A minibinder against 7,8-dihydroneopterin aldolase

The starting design was an 88-residue helical minibinder that rested mainly its first two helices against 7,8-dihydroneopterin aldolase from Alteromonadaceae. All structures and changes in binding described here were computed, not measured.

Target sequence: MTSPIAHSDRVLIRNLQLDVLIGVYDFERLAPQRVIFEVDLHTDCRPAGLSDNVVDAVNYAQVTDVITKISVASEYQLLEALAEDVATQVLAQFSTVSCIDITIHKPDIMPNDVKVAIAISRTRAAQY

Starting design: MSEKLSKAERALIEAVVRRIERALEKAPEPMSEEELRRILKRFAKRKKKYFSRDELKYLYEEMKVVARKFYDDVEDILEEVYDVLFGR

Here is the predicted structure of the unmutated complex.
Amino acid sequence: MTSPIAHSDRVLIRNLQLDVLIGVYDFERLAPQRVIFEVDLHTDCRPAGLSDNVVDAVNYAQVTDVITKISVASEYQLLEALAEDVATQVLAQFSTVSCIDITIHKPDIMPNDVKVAIAISRTRAAQY
Amino acid sequence: MSEKLSKAERALIEAVVRRIERALEKAPEPMSEEELRRILKRFAKRKKKYFSRDELKYLYEEMKVVARKFYDDVEDILEEVYDVLFGR
């Protein structure tokens, strides 16, 4: 384990609320419901921190745009499938993100204020 | 097409359109006018809130190309889609 120490630095996206077609029930196939994304983008923040130059940072506005547009175009039944698609797209498009953690909440689906969410973590495959 | 969108922004819109195309591919053949209208308007309603006007213009042009793959007489449907996207 003599590789450079992996940094725990992350860019955080919180409270990304989207109207998404998601779920298996008939009523879920007919209308979007609100979901909330929490996303951690694992990346080395030191270059941006040292340079104060936006080109050295992960462009979180662009990442948010990717998540938004893919999610609202999707018609998955499972949160896991949506999260997998989003992870694949973000890792493919943002080369400096080494790992993405995604949590997707379905806050309005359960009675009695029960909150349901899934969380996944995906690491970039070693590809050029 | 739109010179106001970056190459990356156009690629993202094309990925969105591919998901619309996949939904059309799943529809029973031959494609009916009613089913095409339903699918395209469903996607258009969901995109208006989250896309800029320039992105919607590019999306619309790509949706026209895809729609014509599945049905011959699409002009009325495409006018309805335009109205959904641009708020007429």

The site centred on the target helix running from Asp65 to Ala73 and the loop that follows it. From the binder's first helix, Leu12, Ile13 and Val16 lay against this target helix, while Arg19 paired with the target's Asp85. From the second, Arg42, Phe43 and Arg46 gathered around the target's Glu75, and Lys49 and Tyr50 reached a strand at the target's Asp19. Each variant was compared with the baseline, the best design up to that point.

(1) L85W replaced a leucine in the binder's fourth helix that had no stable contact with the target. The resulting variant was predicted to bind far more loosely than the baseline, which was kept. No reliable bound structure emerged. Interface contacts do not explain this, but the bulky indole may have disturbed the packing of the binder's own helices.

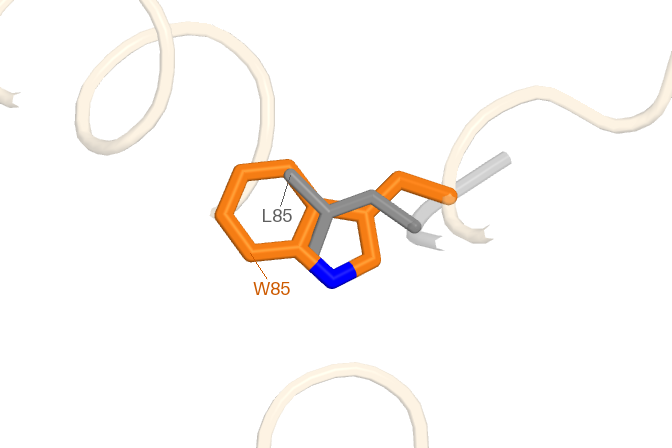
L85W is overlaid on the earlier design's pose, with the old side chain gray and the new one orange; target residues, blue in these close-ups, are too distant to appear. Here and below, any dashes link polar atoms that lie close in one sampled model; the text follows the consensus of the predictions, so the two can differ.

(2) V16I added one carbon to a first-helix valine that rested against the target's Lys69 and Ala73. Introducing it brought a steep decline in predicted binding, and it was dropped. The variant could not be placed on the target with confidence. Since both residues are hydrophobic and beta-branched, the likely difficulty was size.

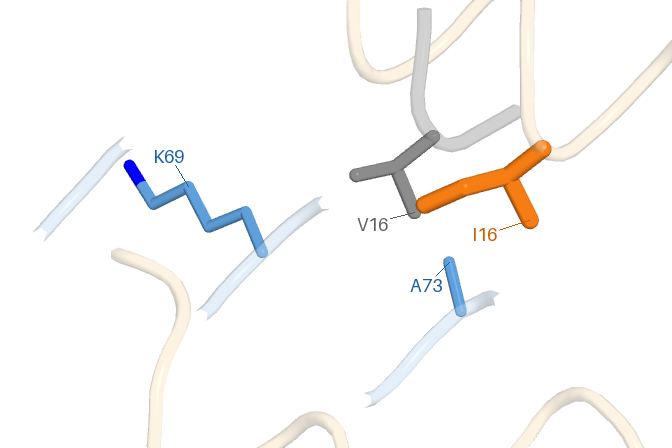
V16I is shown with the target's Lys69 and Ala73.

(3) Y50V removed a second-helix tyrosine that lay against the target's Leu18, Thr68 and Val72, hydrogen-bonded to the backbone of Asp19, and used its own backbone to bond to Lys69. The modelled interaction suffered badly, and the baseline stood. No dependable binding mode was found. Valine probably fell short of the strand, and it has no hydroxyl to offer.

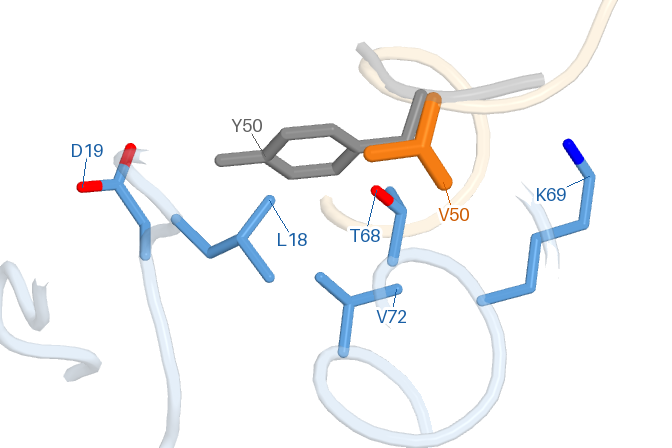
Y50V is overlaid on the earlier pose, beside the target's Leu18, Asp19, Thr68, Lys69 and Val72.

(4) K47T shortened a second-helix lysine that touched the target's Val72 and Ala73 and hydrogen-bonded to the Val72 backbone. This variant was predicted to be a tighter binder and became the baseline. Thr47 itself made no lasting contact. The binder's Arg46 now leaned on the target's Glu75, while Tyr50 lost its backbone bond to the target's Lys69. These shifts do not clearly explain the gain, though a shorter, uncharged residue may have eased crowding beside Arg46.

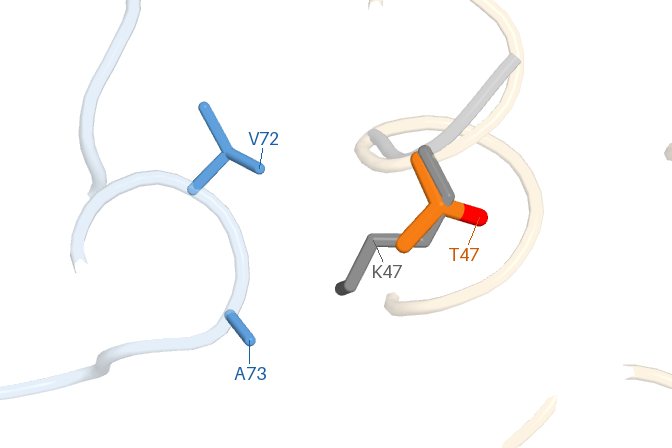
K47T is shown with the target's Val72 and Ala73.

(5) L12Q/Y50M altered both the leucine lying across the target's Asp65, Val66, Lys69 and Ile70 and the tyrosine reaching its Leu18, Asp19, Thr68 and Val72. The pair produced a large fall in expected binding and was discarded. The complex could not be modelled reliably. Glutamine brought a polar amide to a partly hydrophobic patch and methionine lacked the ring and hydroxyl, so either could have been responsible.

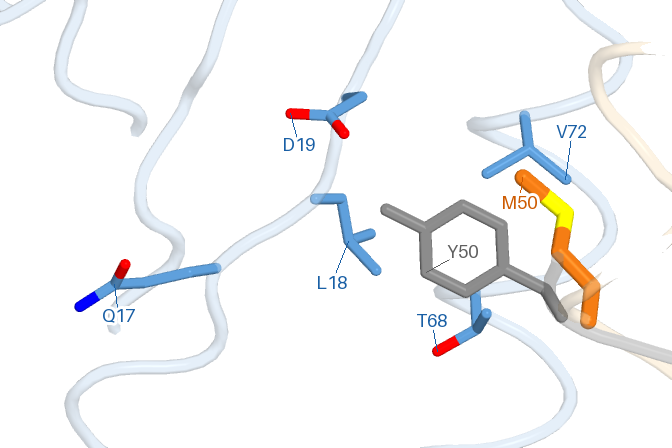
Y50M is overlaid on the earlier pose, beside the target's Gln17, Leu18, Asp19, Thr68 and Val72.

(6) V16I was tested on the baseline carrying Thr47, where the valine still met the target's Lys69 and Ala73. The predicted interaction suffered greatly, so valine stayed. Ile16 touched only Ala73, and the binder's Leu12, Ile13 and Arg19 lost their contacts with the target's Asp65, Lys69 and Ile70, respectively. Losses on both sides of the change suggested that the extra carbon had nudged the first helix out of place.

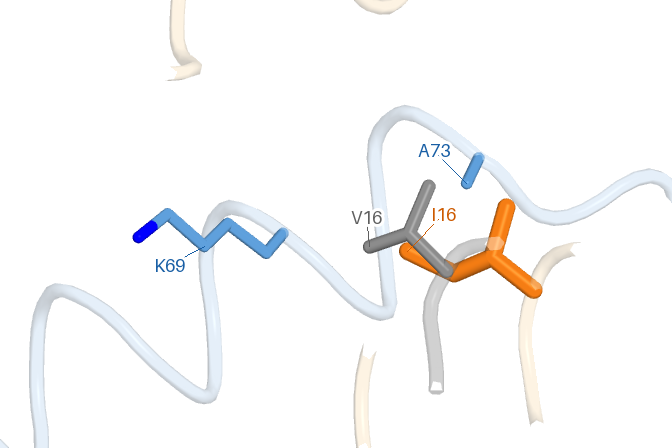
V16I is shown against the target's Lys69 and Ala73.

(7) F43I/R46I changed two second-helix residues. Phe43 had covered the target's Ala73 and Glu75, while Arg46 had lain against its Leu21, Pro32 and Glu75, forming a salt bridge with Glu75 and a hydrogen bond to the Ser74 backbone. The result was predicted to be a much looser binder and was set aside. It had no well-defined position on the target. Isoleucine offers neither a flat ring nor a charge, but the two losses could not be weighed separately.

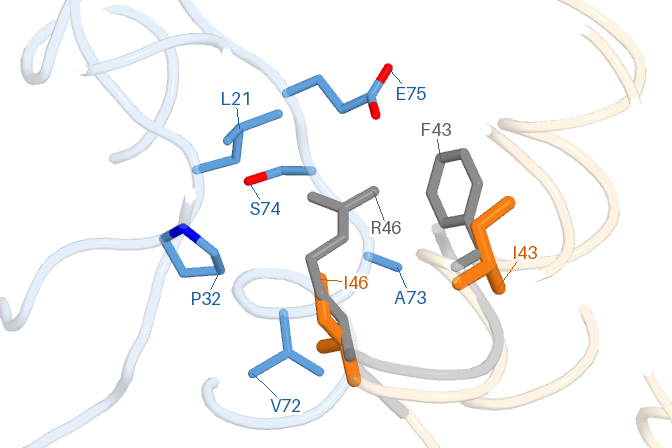
R46I and F43I are overlaid on the earlier pose, with the target's Leu21, Pro32, Val72, Ala73, Ser74 and Glu75.

(8) Y50L put leucine in place of the tyrosine that touched the target's Leu18, Thr68 and Val72 and bonded to the Asp19 backbone. Predicted binding declined sharply, and tyrosine was retained. Again no trustworthy complex was obtained. Together with the valine result, this suggested that hydrophobicity alone was insufficient, although it did not distinguish the value of the ring from that of the hydroxyl.

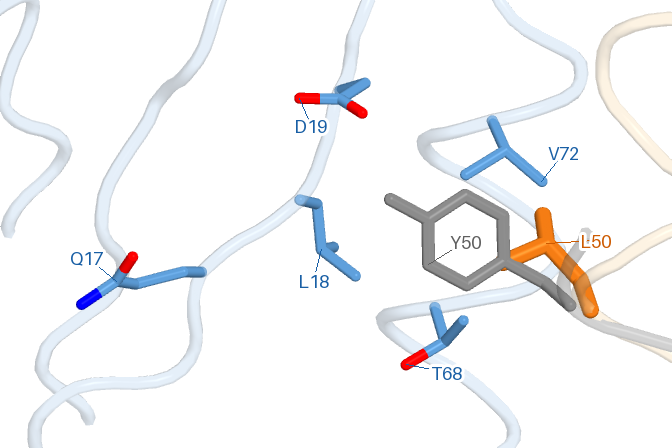
Y50L is overlaid on the earlier pose, near the target's Gln17, Leu18, Asp19, Thr68 and Val72.

(9) R42N/F51L replaced a second-helix arginine paired with the target's Glu75 and a loop phenylalanine resting on its Lys69. The computed interaction was essentially unaffected, and neither change was adopted. Asn42 made no regular contact, but Leu51 still lay against Lys69. The binder's Thr47 reached the target's Val72 and Ala73, and Arg46 moved its backbone-directed hydrogen bond from Ser74 to Val72. The Arg42 salt bridge and the Phe51 ring both seemed dispensable, unless opposing effects had cancelled.

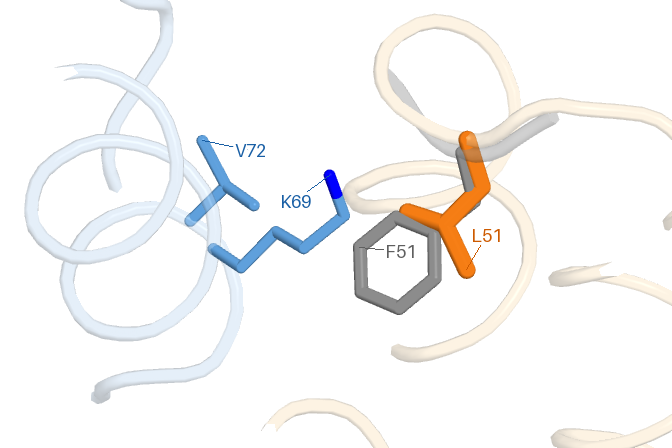
F51L is shown with the target's Lys69 and Val72.

(10) A23R lengthened a first-helix alanine that only grazed the target's Glu75. The variant was predicted to bind more tightly and became the baseline. Arg23 lay along Glu75 and formed a salt bridge with it. The binder's Arg42 gave up its own bridge to that glutamate, and Arg46 switched its hydrogen bond from the target's Ser74 backbone to that of Val72. Position 23 may have been the better approach to Glu75, tying the first helix to a residue already held by the second.

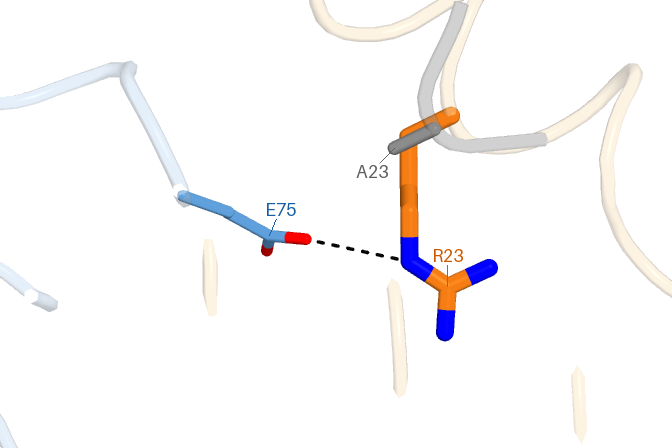
A23R is shown with the target's Glu75.

(11) V16I was introduced alongside Arg23, again replacing the valine that met the target's Lys69 and Ala73. It brought a large decline in modelled binding and was not kept. Ile16 held only Lys69. The binder's Thr47 gained contact with the target's Ala73, but Leu12, Arg19 and Arg46 lost the target's Asp65, Ile70 and Pro32, respectively. The new salt bridge apparently could not compensate for a poorer fit between the helices.

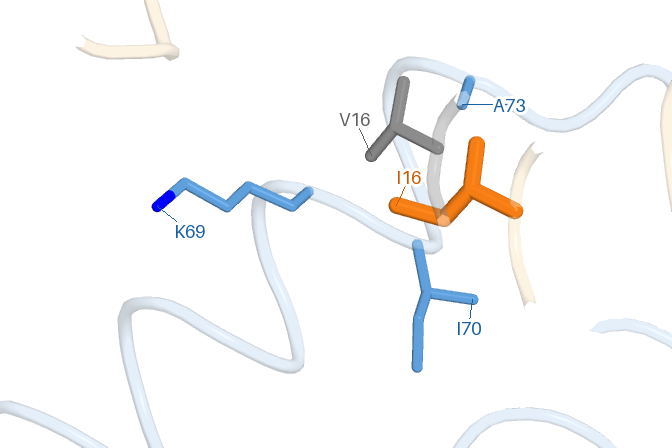
V16I is shown with the target's Lys69, Ile70 and Ala73.

(12) I13E/R46N changed an isoleucine resting on the target's Lys69 and the arginine that touched its Leu21 and Pro32, bonded to the Val72 backbone and paired with Glu75. The predicted interaction suffered severely, leaving the baseline in place. Glu13 made no steady contact despite the nearby lysine, and Asn46 kept only Pro32. Asparagine was probably too short to do arginine's several jobs, though the glutamate may also have contributed.

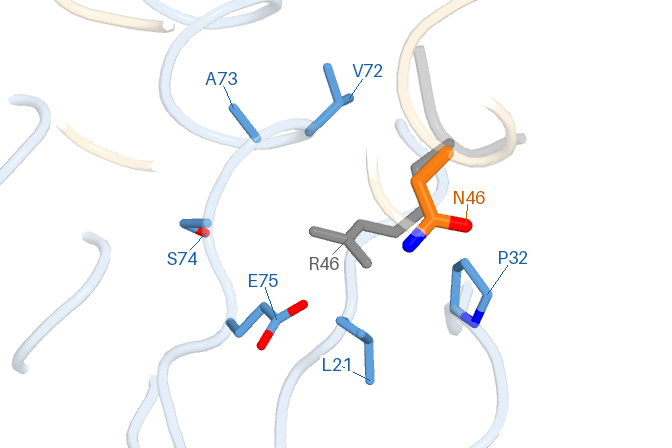
R46N is shown with the target's Leu21, Pro32, Val72, Ala73, Ser74 and Glu75.

(13) F43H exchanged the ring covering the target's Ala73 and Glu75 for a smaller, more polar one. The resulting binder was predicted to be looser, and phenylalanine stayed. His43 still touched Glu75 but no longer reached Ala73. Because this change stood alone, it suggested that nonpolar cover over the alanine was worth more than a polar group near the glutamate.

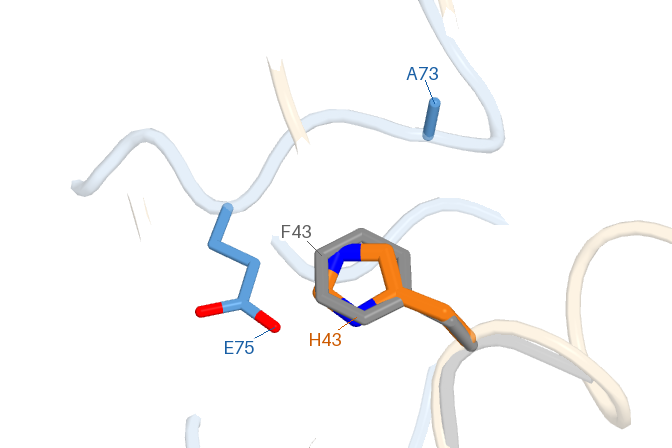
F43H is shown with the target's Ala73 and Glu75.

(14) K4N/I20A altered a lysine in the binder's opening loop and an isoleucine in its first helix, neither in steady contact with the target. Introducing them improved predicted binding, and both entered the baseline. The new residues made no stable contacts either, but the binder's Arg19 gained the target's Ala73, and Thr47 gained Val72 and Ala73. A smaller residue at position 20 may have let the helices settle closer, although neither change was tested alone.

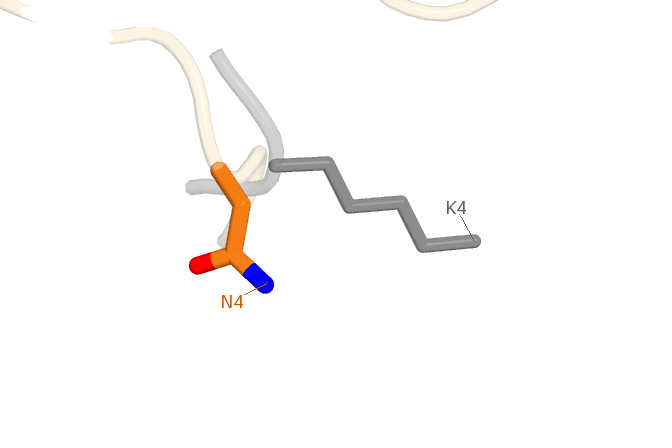
K4N is shown with no target residue close enough to be drawn.

(15) A15F/E35Q replaced a first-helix alanine that just brushed the target's Ile70 and a second-helix glutamate with no regular target contact. The expected interaction suffered, and the pair was dropped. Gln35 remained uninvolved, while Phe15 reached the target's Asp85 and Gln89 and the binder's Arg19 hydrogen-bonded to the target's Tyr76. However, the binder's Leu12, Val16 and Arg19 lost the target's Asp65, Lys69 and Ile70, respectively. The ring may have traded central contacts for peripheral ones, but its effect was not isolated.

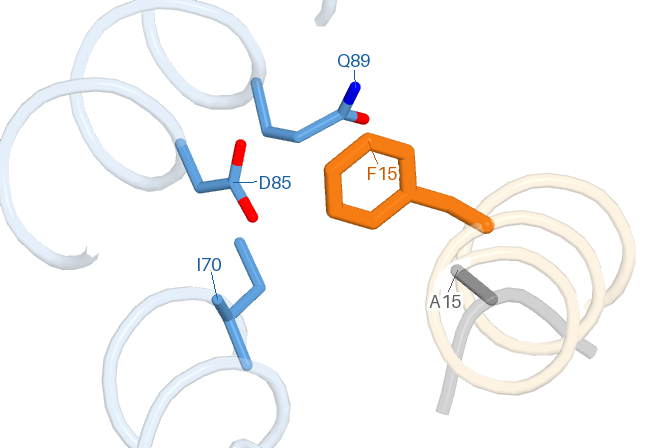
A15F is shown with the target's Ile70, Asp85 and Gln89.

(16) L12R put a charged residue in place of the leucine spanning the target's Asp65, Val66, Lys69 and Ile70. This variant was predicted to bind far more loosely, so leucine was kept. Arg12 touched only the target's Val66 and Gln93 and formed no salt bridge with Asp65. The binder's Arg19 and Thr47 also lost the target's Ala73 and Val72, respectively. The patch seemed to need a compact hydrophobe, consistent with the earlier variant containing Gln12.

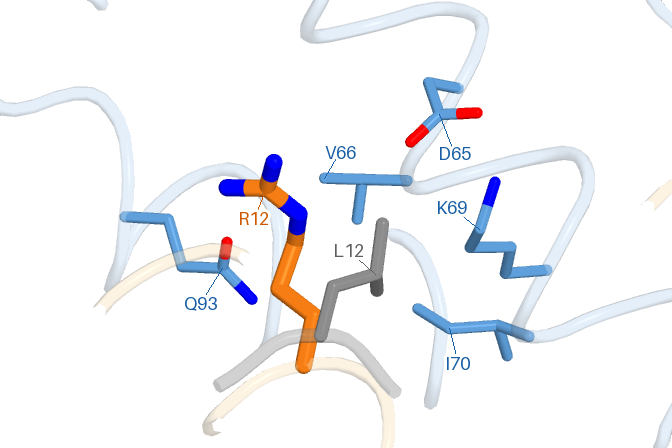
L12R is shown with the target's Asp65, Val66, Lys69, Ile70 and Gln93.

(17) V16I was tried with Asn4 and Ala20 present, the valine still resting on the target's Lys69 and Ala73. Computed binding fell steeply, and the baseline was unchanged. Ile16 touched Lys69 and Ile70 but not Ala73. The binder's Leu12 lost the target's Asp65, and Arg19 lost Ile70 and Ala73. The same outcome on four backgrounds pointed to a close steric fit at this position.

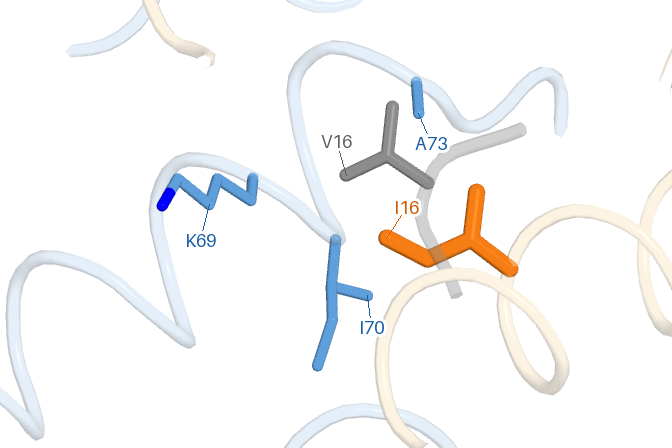
V16I is shown beside the target's Lys69, Ile70 and Ala73.

(18) L59M changed a leucine in the binder's third helix that had no persistent contact with the target. The predicted interaction was about the same, and the change was not carried forward. Met59 made no steady contact either, and a hydrophobe of similar size probably left the fold undisturbed.

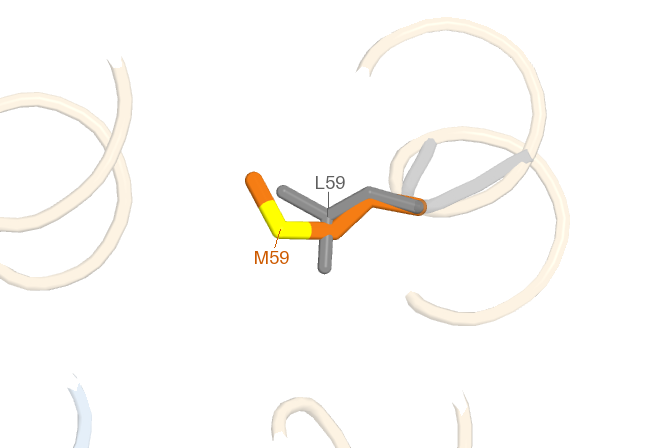
L59M is shown with no target residue near enough to appear.

The best design overall was that of variant 14, carrying K4N/I20A/A23R/K47T. It was predicted to bind far better than the starting design, with a confidently modelled interface.

Final design: MSENLSKAERALIEAVVRRAERRLEKAPEPMSEEELRRILKRFAKRTKKYFSRDELKYLYEEMKVVARKFYDDVEDILEEVYDVLFGR

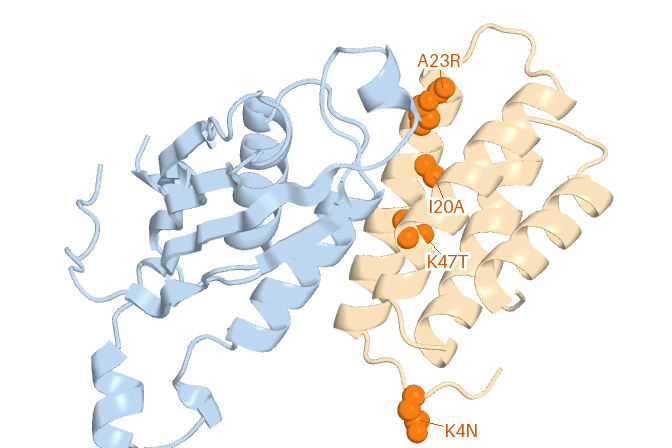
The whole final complex is shown with the target pale blue, the binder pale orange and the side chains that differ from the start as orange spheres.

For this target, the predictions favored closely fitted hydrophobes along the helix from Asp65 to Ala73. In the binder, that meant leucine at position 12, valine at 16 and phenylalanine at 43, with threonine preferred to lysine at 47. Tyr50 appeared to anchor one edge by combining packing with a hydrogen bond to the target's Asp19 backbone. Around the target's Glu75, the models favored arginines at binder positions 23 and 46, the latter also covering the target's Leu21 and Pro32. The binder's Arg19, Lys49 and Glu55 kept salt bridges to the target's Asp85, Asp19 and Lys69, but were never varied. Positions 42, 51 and 59 seemed more tolerant.

The predictions argued against even one extra carbon at binder position 16, a charged or polar residue at 12, histidine at 43 and aliphatic replacements at 50. Shortening Arg46 and enlarging Ala15 were also disfavored, though only in paired changes. Tryptophan at 85 showed that a bulky change away from the interface could be just as costly to predicted binding as one within it.